User: The target is a glutathione S-transferase from Actinomycetes, and the binder is a nanobody.

Target: MLFHIAEAADWQRAREAGDYRMSTRGRTLADEGFIHASRRDQVLGVAEAFYADAGPLLLLHIDPARLAAPVRDDEVAPGVVFPHIYGPLNLDAVTAVTPLLRAADGAFLLPDELR

Starting binder: EVQLLESGGGEVQPGGSLRLSCAASGFTLSTYDMSWYRQAPGKQREWVSIIFPDGDTFYAESVKGRFTISRDNAKNTLYLQMSSLRAEDTAVYYCARRTPLPLFPYYSYVDYWGQGTLVTVKP

In silico complex, binder last:
């Protein structure tokens, strides 16, 4: 299972357009050449590093077996590997969409299903 | 001193073909992620294709099936074979070397760009 942190407005536009084409916050597939994704244990680190001051966020749950585009595990630093999707995210690969919420102390929380 | 020098651009009719070259010096091309980007007039630069050291290749959806990235390691040269060219392919094409260790691990980062070569697809 792969995960992607999406701004709620971008997800809404993707449902209207028929695919999702945002990479990281404010960067597109055309800008980067890939859509950034996370493994389960990477989600909170990405949220804290890049989305702390963002508006409403969603966690897209992605079944890699349903992806039309290839996935490559890219080493972005020694021993630090992230999955990158080299093409548009087809919506039928998204098996769940859950709010990415904060606890009372302000820390991001994984959805209950992933704890 | 790292240098990237593109060549092979020019004017071509719709449906035509061109082969772009990027001669690299100051580093071993085959050990880096190498990419082509393009910038059409009035638009932001956009990614076109990438080749990885292990030989994997990926393409932007708009060019898949029409463009082929390759390299010749003995000549330290990157290529882009373009076919079935369309007016929308008119742009300056740039060769780029991507850093394996970006400052921000969620972004691709180009550490060296070529000067660019113009491709014009005429009506």

Where do they meet?

Advisor: The target offers a strand surface around R72, D74 and Y86, and a largely hydrophobic patch around V46, F50, V76 and F82. The binder's CDR2 loop covers the former and CDR3 the latter. Numbering is sequential along each chain, not by antibody convention. All structures and binding effects here are computed rather than measured.

User: In CDR3, P105 rests on target V76, and Y107 on target T24 and R27. Does P105V with Y107H improve binding, or is it a liability?

Advisor: It greatly improves predicted binding, and this design becomes the incumbent. V105 only grazes target F50, H107 brushes target E32, and binder Y106 leaves target F82. These contacts don't explain the gain, and neither mutation can be credited alone.

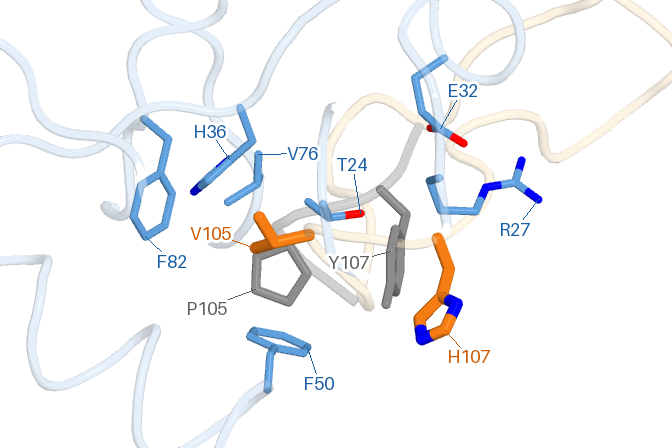
P105V and Y107H near target T24, R27, E32, F50 and V76, with old side chains gray, new ones orange and target residues blue. The close-ups each come from a single predicted structure, whose polar contacts are dashed; some don't hold up in repeat predictions, and the text doesn't count them.

User: CDR2's F52 lies against target R72 and Y86. Does F52L weaken the interaction?

Advisor: Yes, the predicted interaction weakens sharply, and no reliable binding pose emerges. A flat ring probably fits against arginine and tyrosine in a way branched leucine cannot.

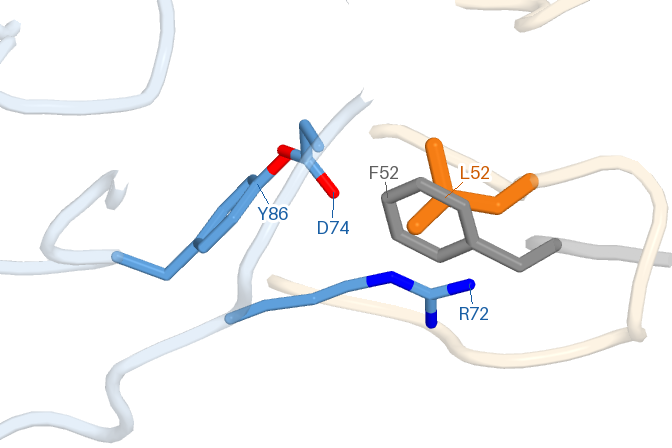
F52L beside target R72, D74 and Y86.

User: CDR3's Y109 contacts target F34, V76 and H84, hydrogen bonding to the histidine. Would Y109F be an upgrade?

Advisor: No, a predicted downgrade. F109 holds no steady contact. Binder S108 gains a backbone hydrogen bond to target E32, but binder R98 loses its bonds to target D74 and Y86. The hydroxyl may help position the loop.

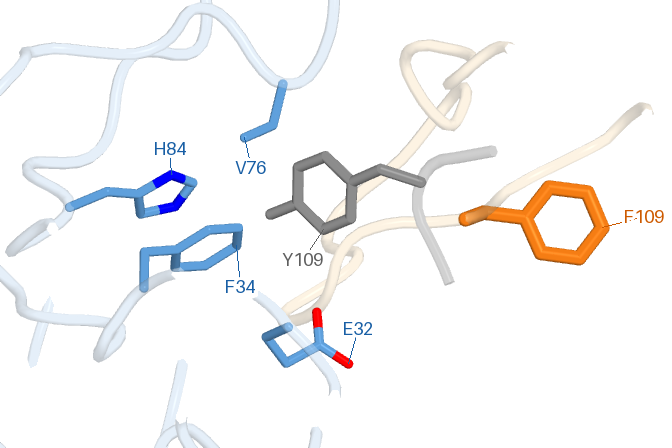
Y109F with target F34, V76 and H84.

User: In CDR3, L101 skims target V76 and P78, and V105 skims target F50. Would you expect L101P with V105P to help engagement?

Advisor: No, they are expected to hinder it. P101 settles on target V76 and P105 on target F50, but binder R98 loses both bonds. Two added prolines may restrict the loop too much.

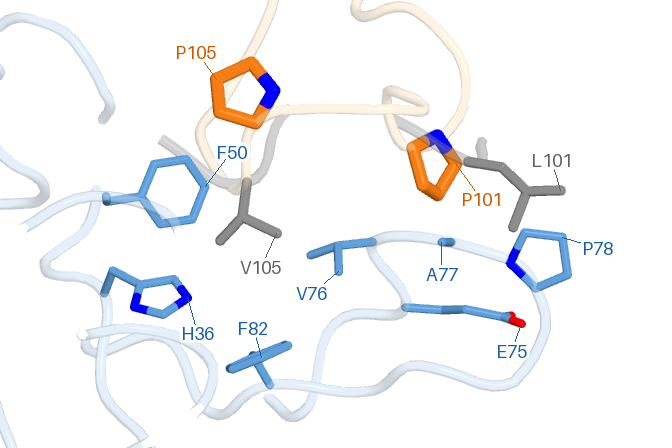
L101P and V105P near target F50, V76 and P78.

User: Next to V105, binder Y106 touches target T24 and F50. Relative to the incumbent, is V105F with Y106F tighter or looser?

Advisor: Looser, as modelled. F105 grazes target V76, and F106 nestles among target H36, V46, F50 and F82. Binder H107 and S108 gain hydrogen bonds, while R98 loses its bonds and Y109 leaves target F34. The rearrangement apparently costs more than it returns.

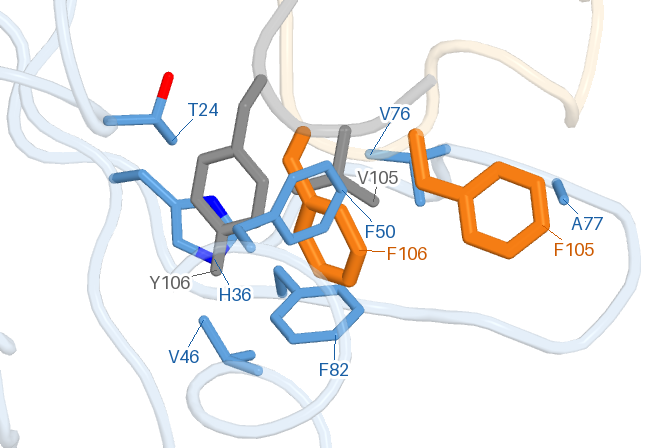
V105F and Y106F among target H36, V46, F50, V76 and F82.

User: CDR3's S108 lightly touches target E32. Does S108I improve binding, or is it a liability?

Advisor: It's a severe predicted liability. I108 meets target V76 and binder Y106 gains packing, but the same R98 and Y109 contacts disappear. A bulky, branched residue may displace the loop where a small polar one fits.

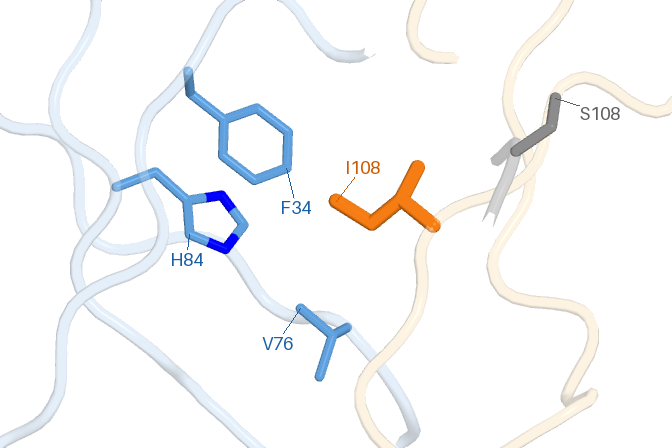
S108I near target F34, V76 and H84, with the old binder overlaid on the new pose.

User: Does Y106S, removing the binder's ring from target T24 and F50, weaken the interaction?

Advisor: Yes, the computed interaction weakens. S106 only just reaches target H36, so serine is probably too short to fill this space.

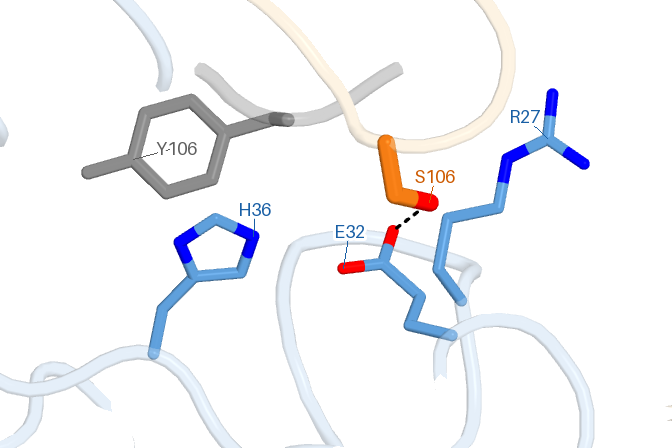
Y106S near target R27, E32 and H36, with the old binder overlaid on the new pose.

User: Binder F52 sits on target R72 and Y86, while CDR3's L103 brushes target V76. Suppose someone swaps in F52P and L103A. Is that an upgrade?

Advisor: No, a large predicted downgrade, with no dependable pose. Losing the aromatic ring is a plausible cause, though this design cannot separate the mutations.

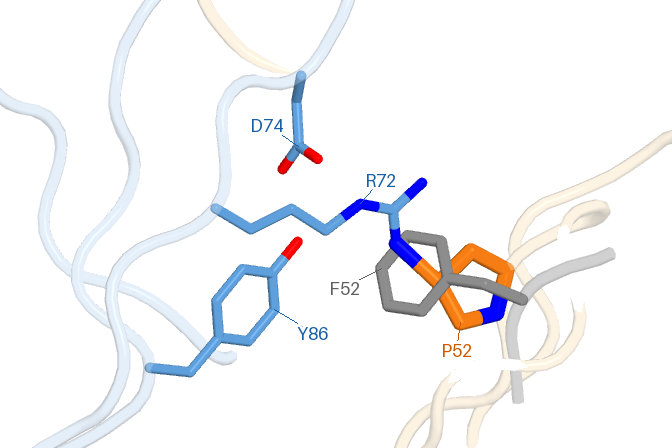
F52P beside target R72, D74 and Y86.

User: In CDR3, P102 contacts target V76, and Y106 target T24 and F50. Should P102Y with Y106W help engagement?

Advisor: No, the pair is predicted to hinder it. Y102 hydrogen bonds to target H84 and W106 spreads across the hydrophobic patch, but binder R98 loses its bonds and Y109 leaves target F34. The larger rings may win contacts at their neighbours' expense.

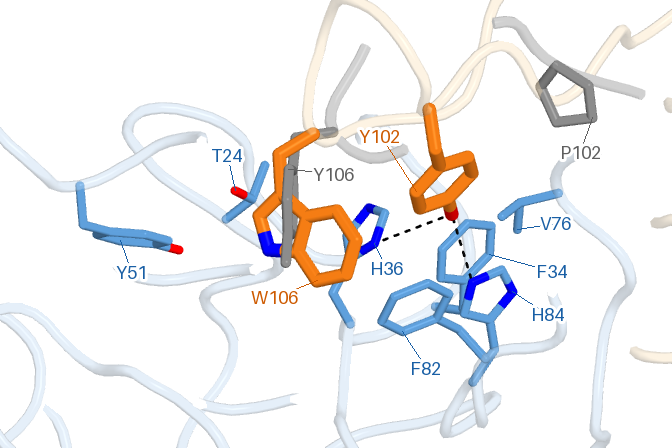
P102Y and Y106W among target T24, H36, V76, F82 and H84.

User: CDR3's R98 forms a salt bridge with target D74 and a hydrogen bond with Y86, while binder V105 grazes target F50. Is R98D with V105P tighter or looser than the incumbent?

Advisor: Much looser, by prediction. D98 has no stable partner, although P105 lies against target A49 and F50. Repulsion from target D74 could contribute, but the charge reversal isn't tested alone.

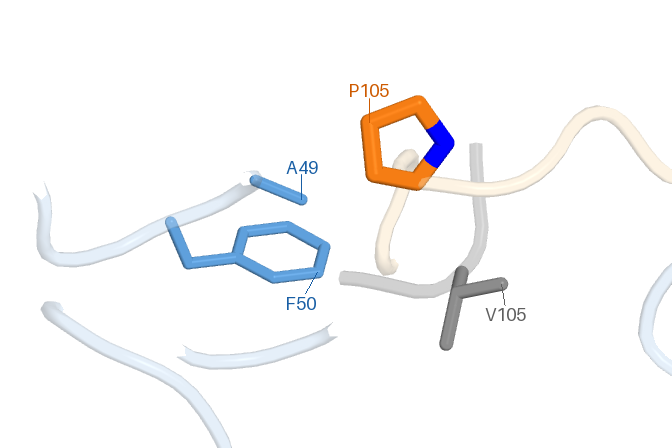
V105P near target A49 and F50, with the old binder overlaid on the new pose.

User: Binder F52 contacts target R72 and Y86, and binder Y109 target F34, V76 and H84. Does F52L with Y109I improve binding, or is it a liability?

Advisor: It's a major predicted liability, leaving the binder's placement uncertain. F52L already does that alone, so the effect of Y109I is unclear.

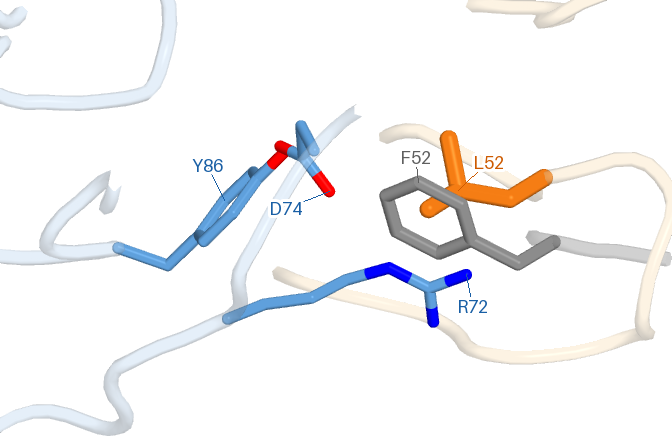
F52L with target R72, D74 and Y86.

User: Does F52P alone, replacing the ring on target R72 and Y86, weaken the interaction?

Advisor: Yes, modelled binding drops steeply, again without a trustworthy pose. The damage therefore doesn't require L103A. Proline removes the aromatic face and may also distort CDR2.

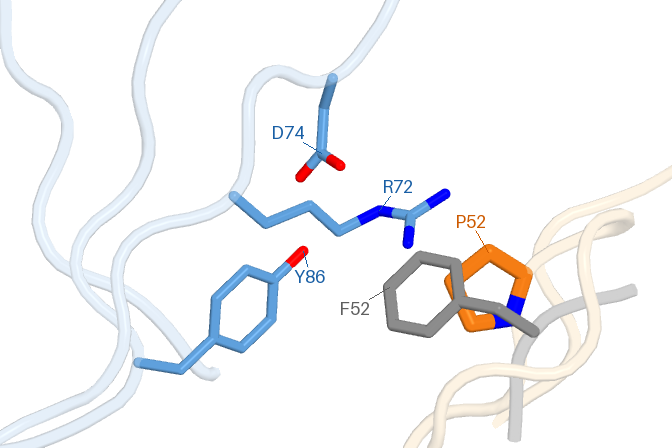
F52P with target R72, D74 and Y86.

User: CDR2's F58 leans on target P70, R72 and Y86. Would F58E be an upgrade?

Advisor: No, a steep predicted downgrade, with no convincing docked arrangement. Glutamate could in principle pair with arginine, but this spot seems to need a ring's broad surface.

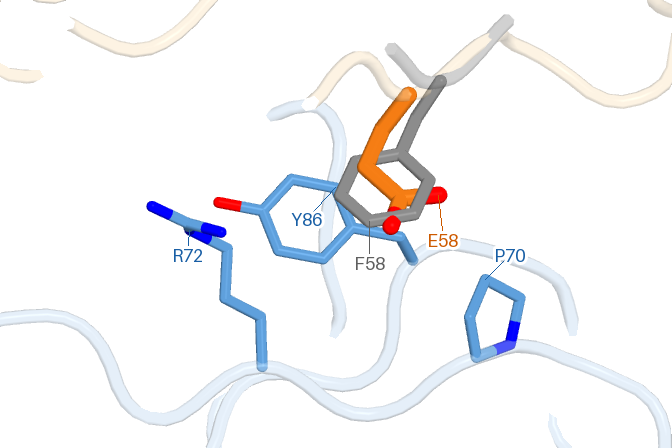
F58E beside target P70, R72 and Y86.

User: CDR3's F104 has no lasting target contact. Would you expect F104D to help engagement?

Advisor: Yes, it is predicted to help, and this design becomes the incumbent. D104 touches target F50, binder V105 reaches target V80, and binder Y106 packs against and hydrogen bonds to target Y51. Trading an unengaged hydrophobic ring for a small charged group may let the loop settle differently. Binder R98's bonds and Y109's contact with target F34 vanish here too, so those losses alone don't explain the earlier setbacks.

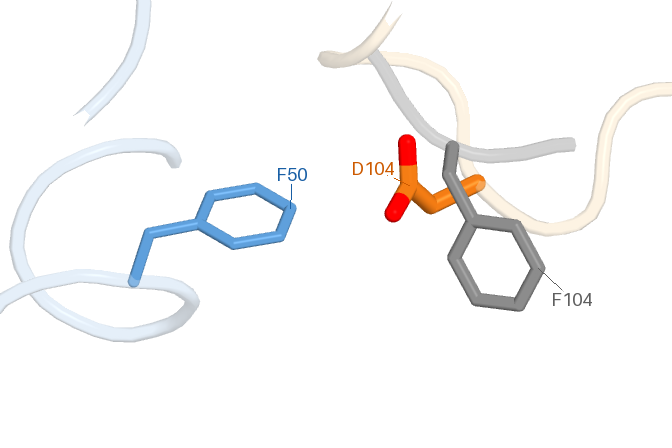
F104D beside target F50.

User: Binder F52 now touches target R72, D74 and Y86. Binder Y106 contacts target T24, H36, V46 and F50, and hydrogen bonds to Y51 and the R25 backbone. Is F52M with Y106V tighter or looser?

Advisor: Far looser in the prediction, with no well-defined pose. Both rings and the tyrosine hydroxyl are gone, and either mutation could be responsible.

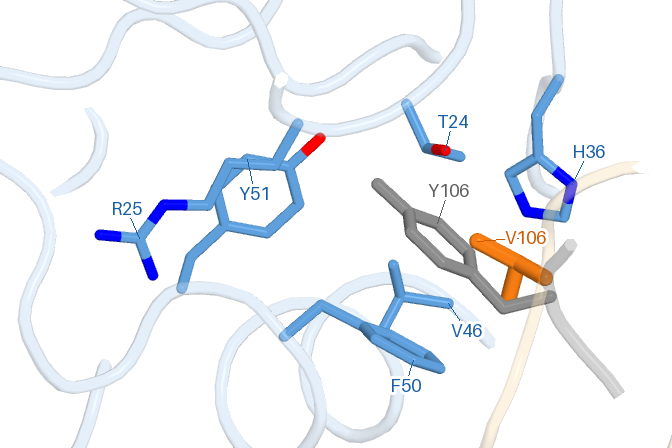
Y106V among target T24, R25, H36, V46, F50 and Y51.

User: CDR2's D54 forms a salt bridge with target R72. Does D54E improve binding, or is it a liability?

Advisor: It's a large predicted liability. The bridge survives, but binder F52 loses contact with target D74. The extra methylene may shift CDR2, suggesting that reach matters as well as charge.

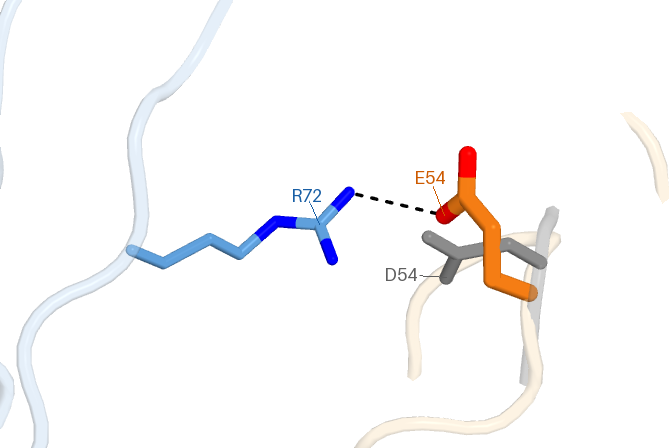
D54E beside target R72.

User: Does F58Y, adding a hydroxyl to the ring on target P70, R72 and Y86, weaken the interaction?

Advisor: No, the predicted interaction is essentially unaffected, and the incumbent keeps F58. Y58 touches the same residues, so the ring appears to be what counts.

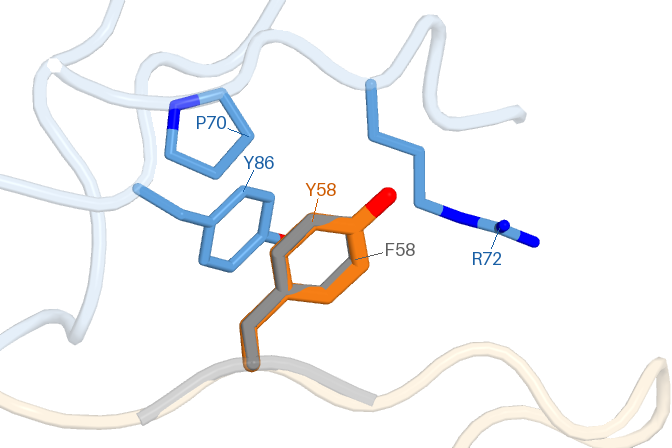
F58Y with target P70, R72 and Y86.

User: Suppose D54L replaces the aspartate paired with target R72. Is that an upgrade?

Advisor: No, a major computed downgrade, and the binder cannot be placed reliably. Leucine branches like aspartate but is uncharged, so losing the salt bridge is the likely cause.

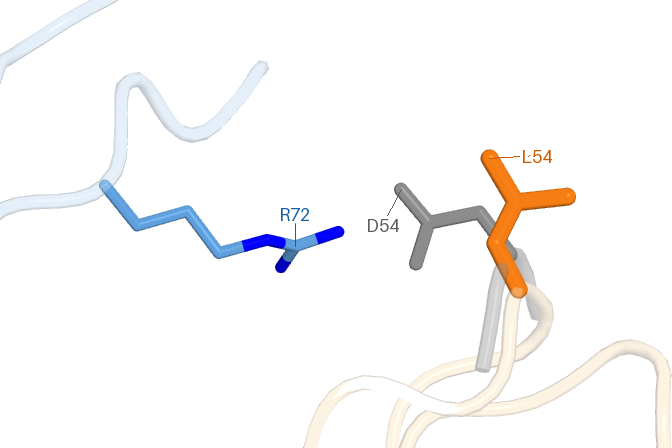
D54L beside target R72.

User: Which design is best overall?

Advisor: The one carrying F104D, P105V and Y107H. It is predicted to bind far better than the start, with a confidently modelled interface.

Final binder: EVQLLESGGGEVQPGGSLRLSCAASGFTLSTYDMSWYRQAPGKQREWVSIIFPDGDTFYAESVKGRFTISRDNAKNTLYLQMSSLRAEDTAVYYCARRTPLPLDVYHSYVDYWGQGTLVTVKP

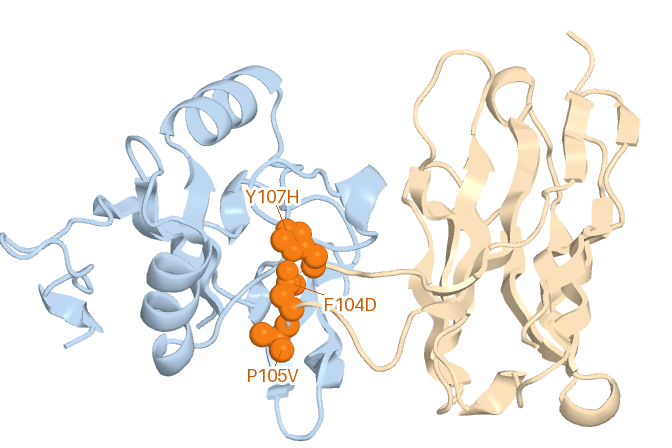
The whole final complex, with the target pale blue, the binder pale orange and side chains that differ from the start as orange spheres.

User: What does this target want from a binder?

Advisor: The predictions favor rings and acids around target R72 and Y86: phenylalanine at binder position 52, phenylalanine or tyrosine at 58, and aspartate at 54. Binder D56 also pairs with R72, while framework W47 meets target A30, G33 and Y86, and framework E61 pairs with target R21, though these positions are untested.

In CDR3, they favor tyrosine at 106, combining packing with hydrogen bonds, and a small serine at 108 beside target E32 and F34. They also favor aspartate at 104, V105 and H107 as a pair, and keeping Y109, although its mutations all precede F104D.

They argue against removing the CDR2 rings, lengthening or neutralising binder D54, shrinking Y106 or putting a bulky hydrophobe at 108. Extra hydrophobic contact alone is a poor guide, since several designs gain it while their predicted binding falls.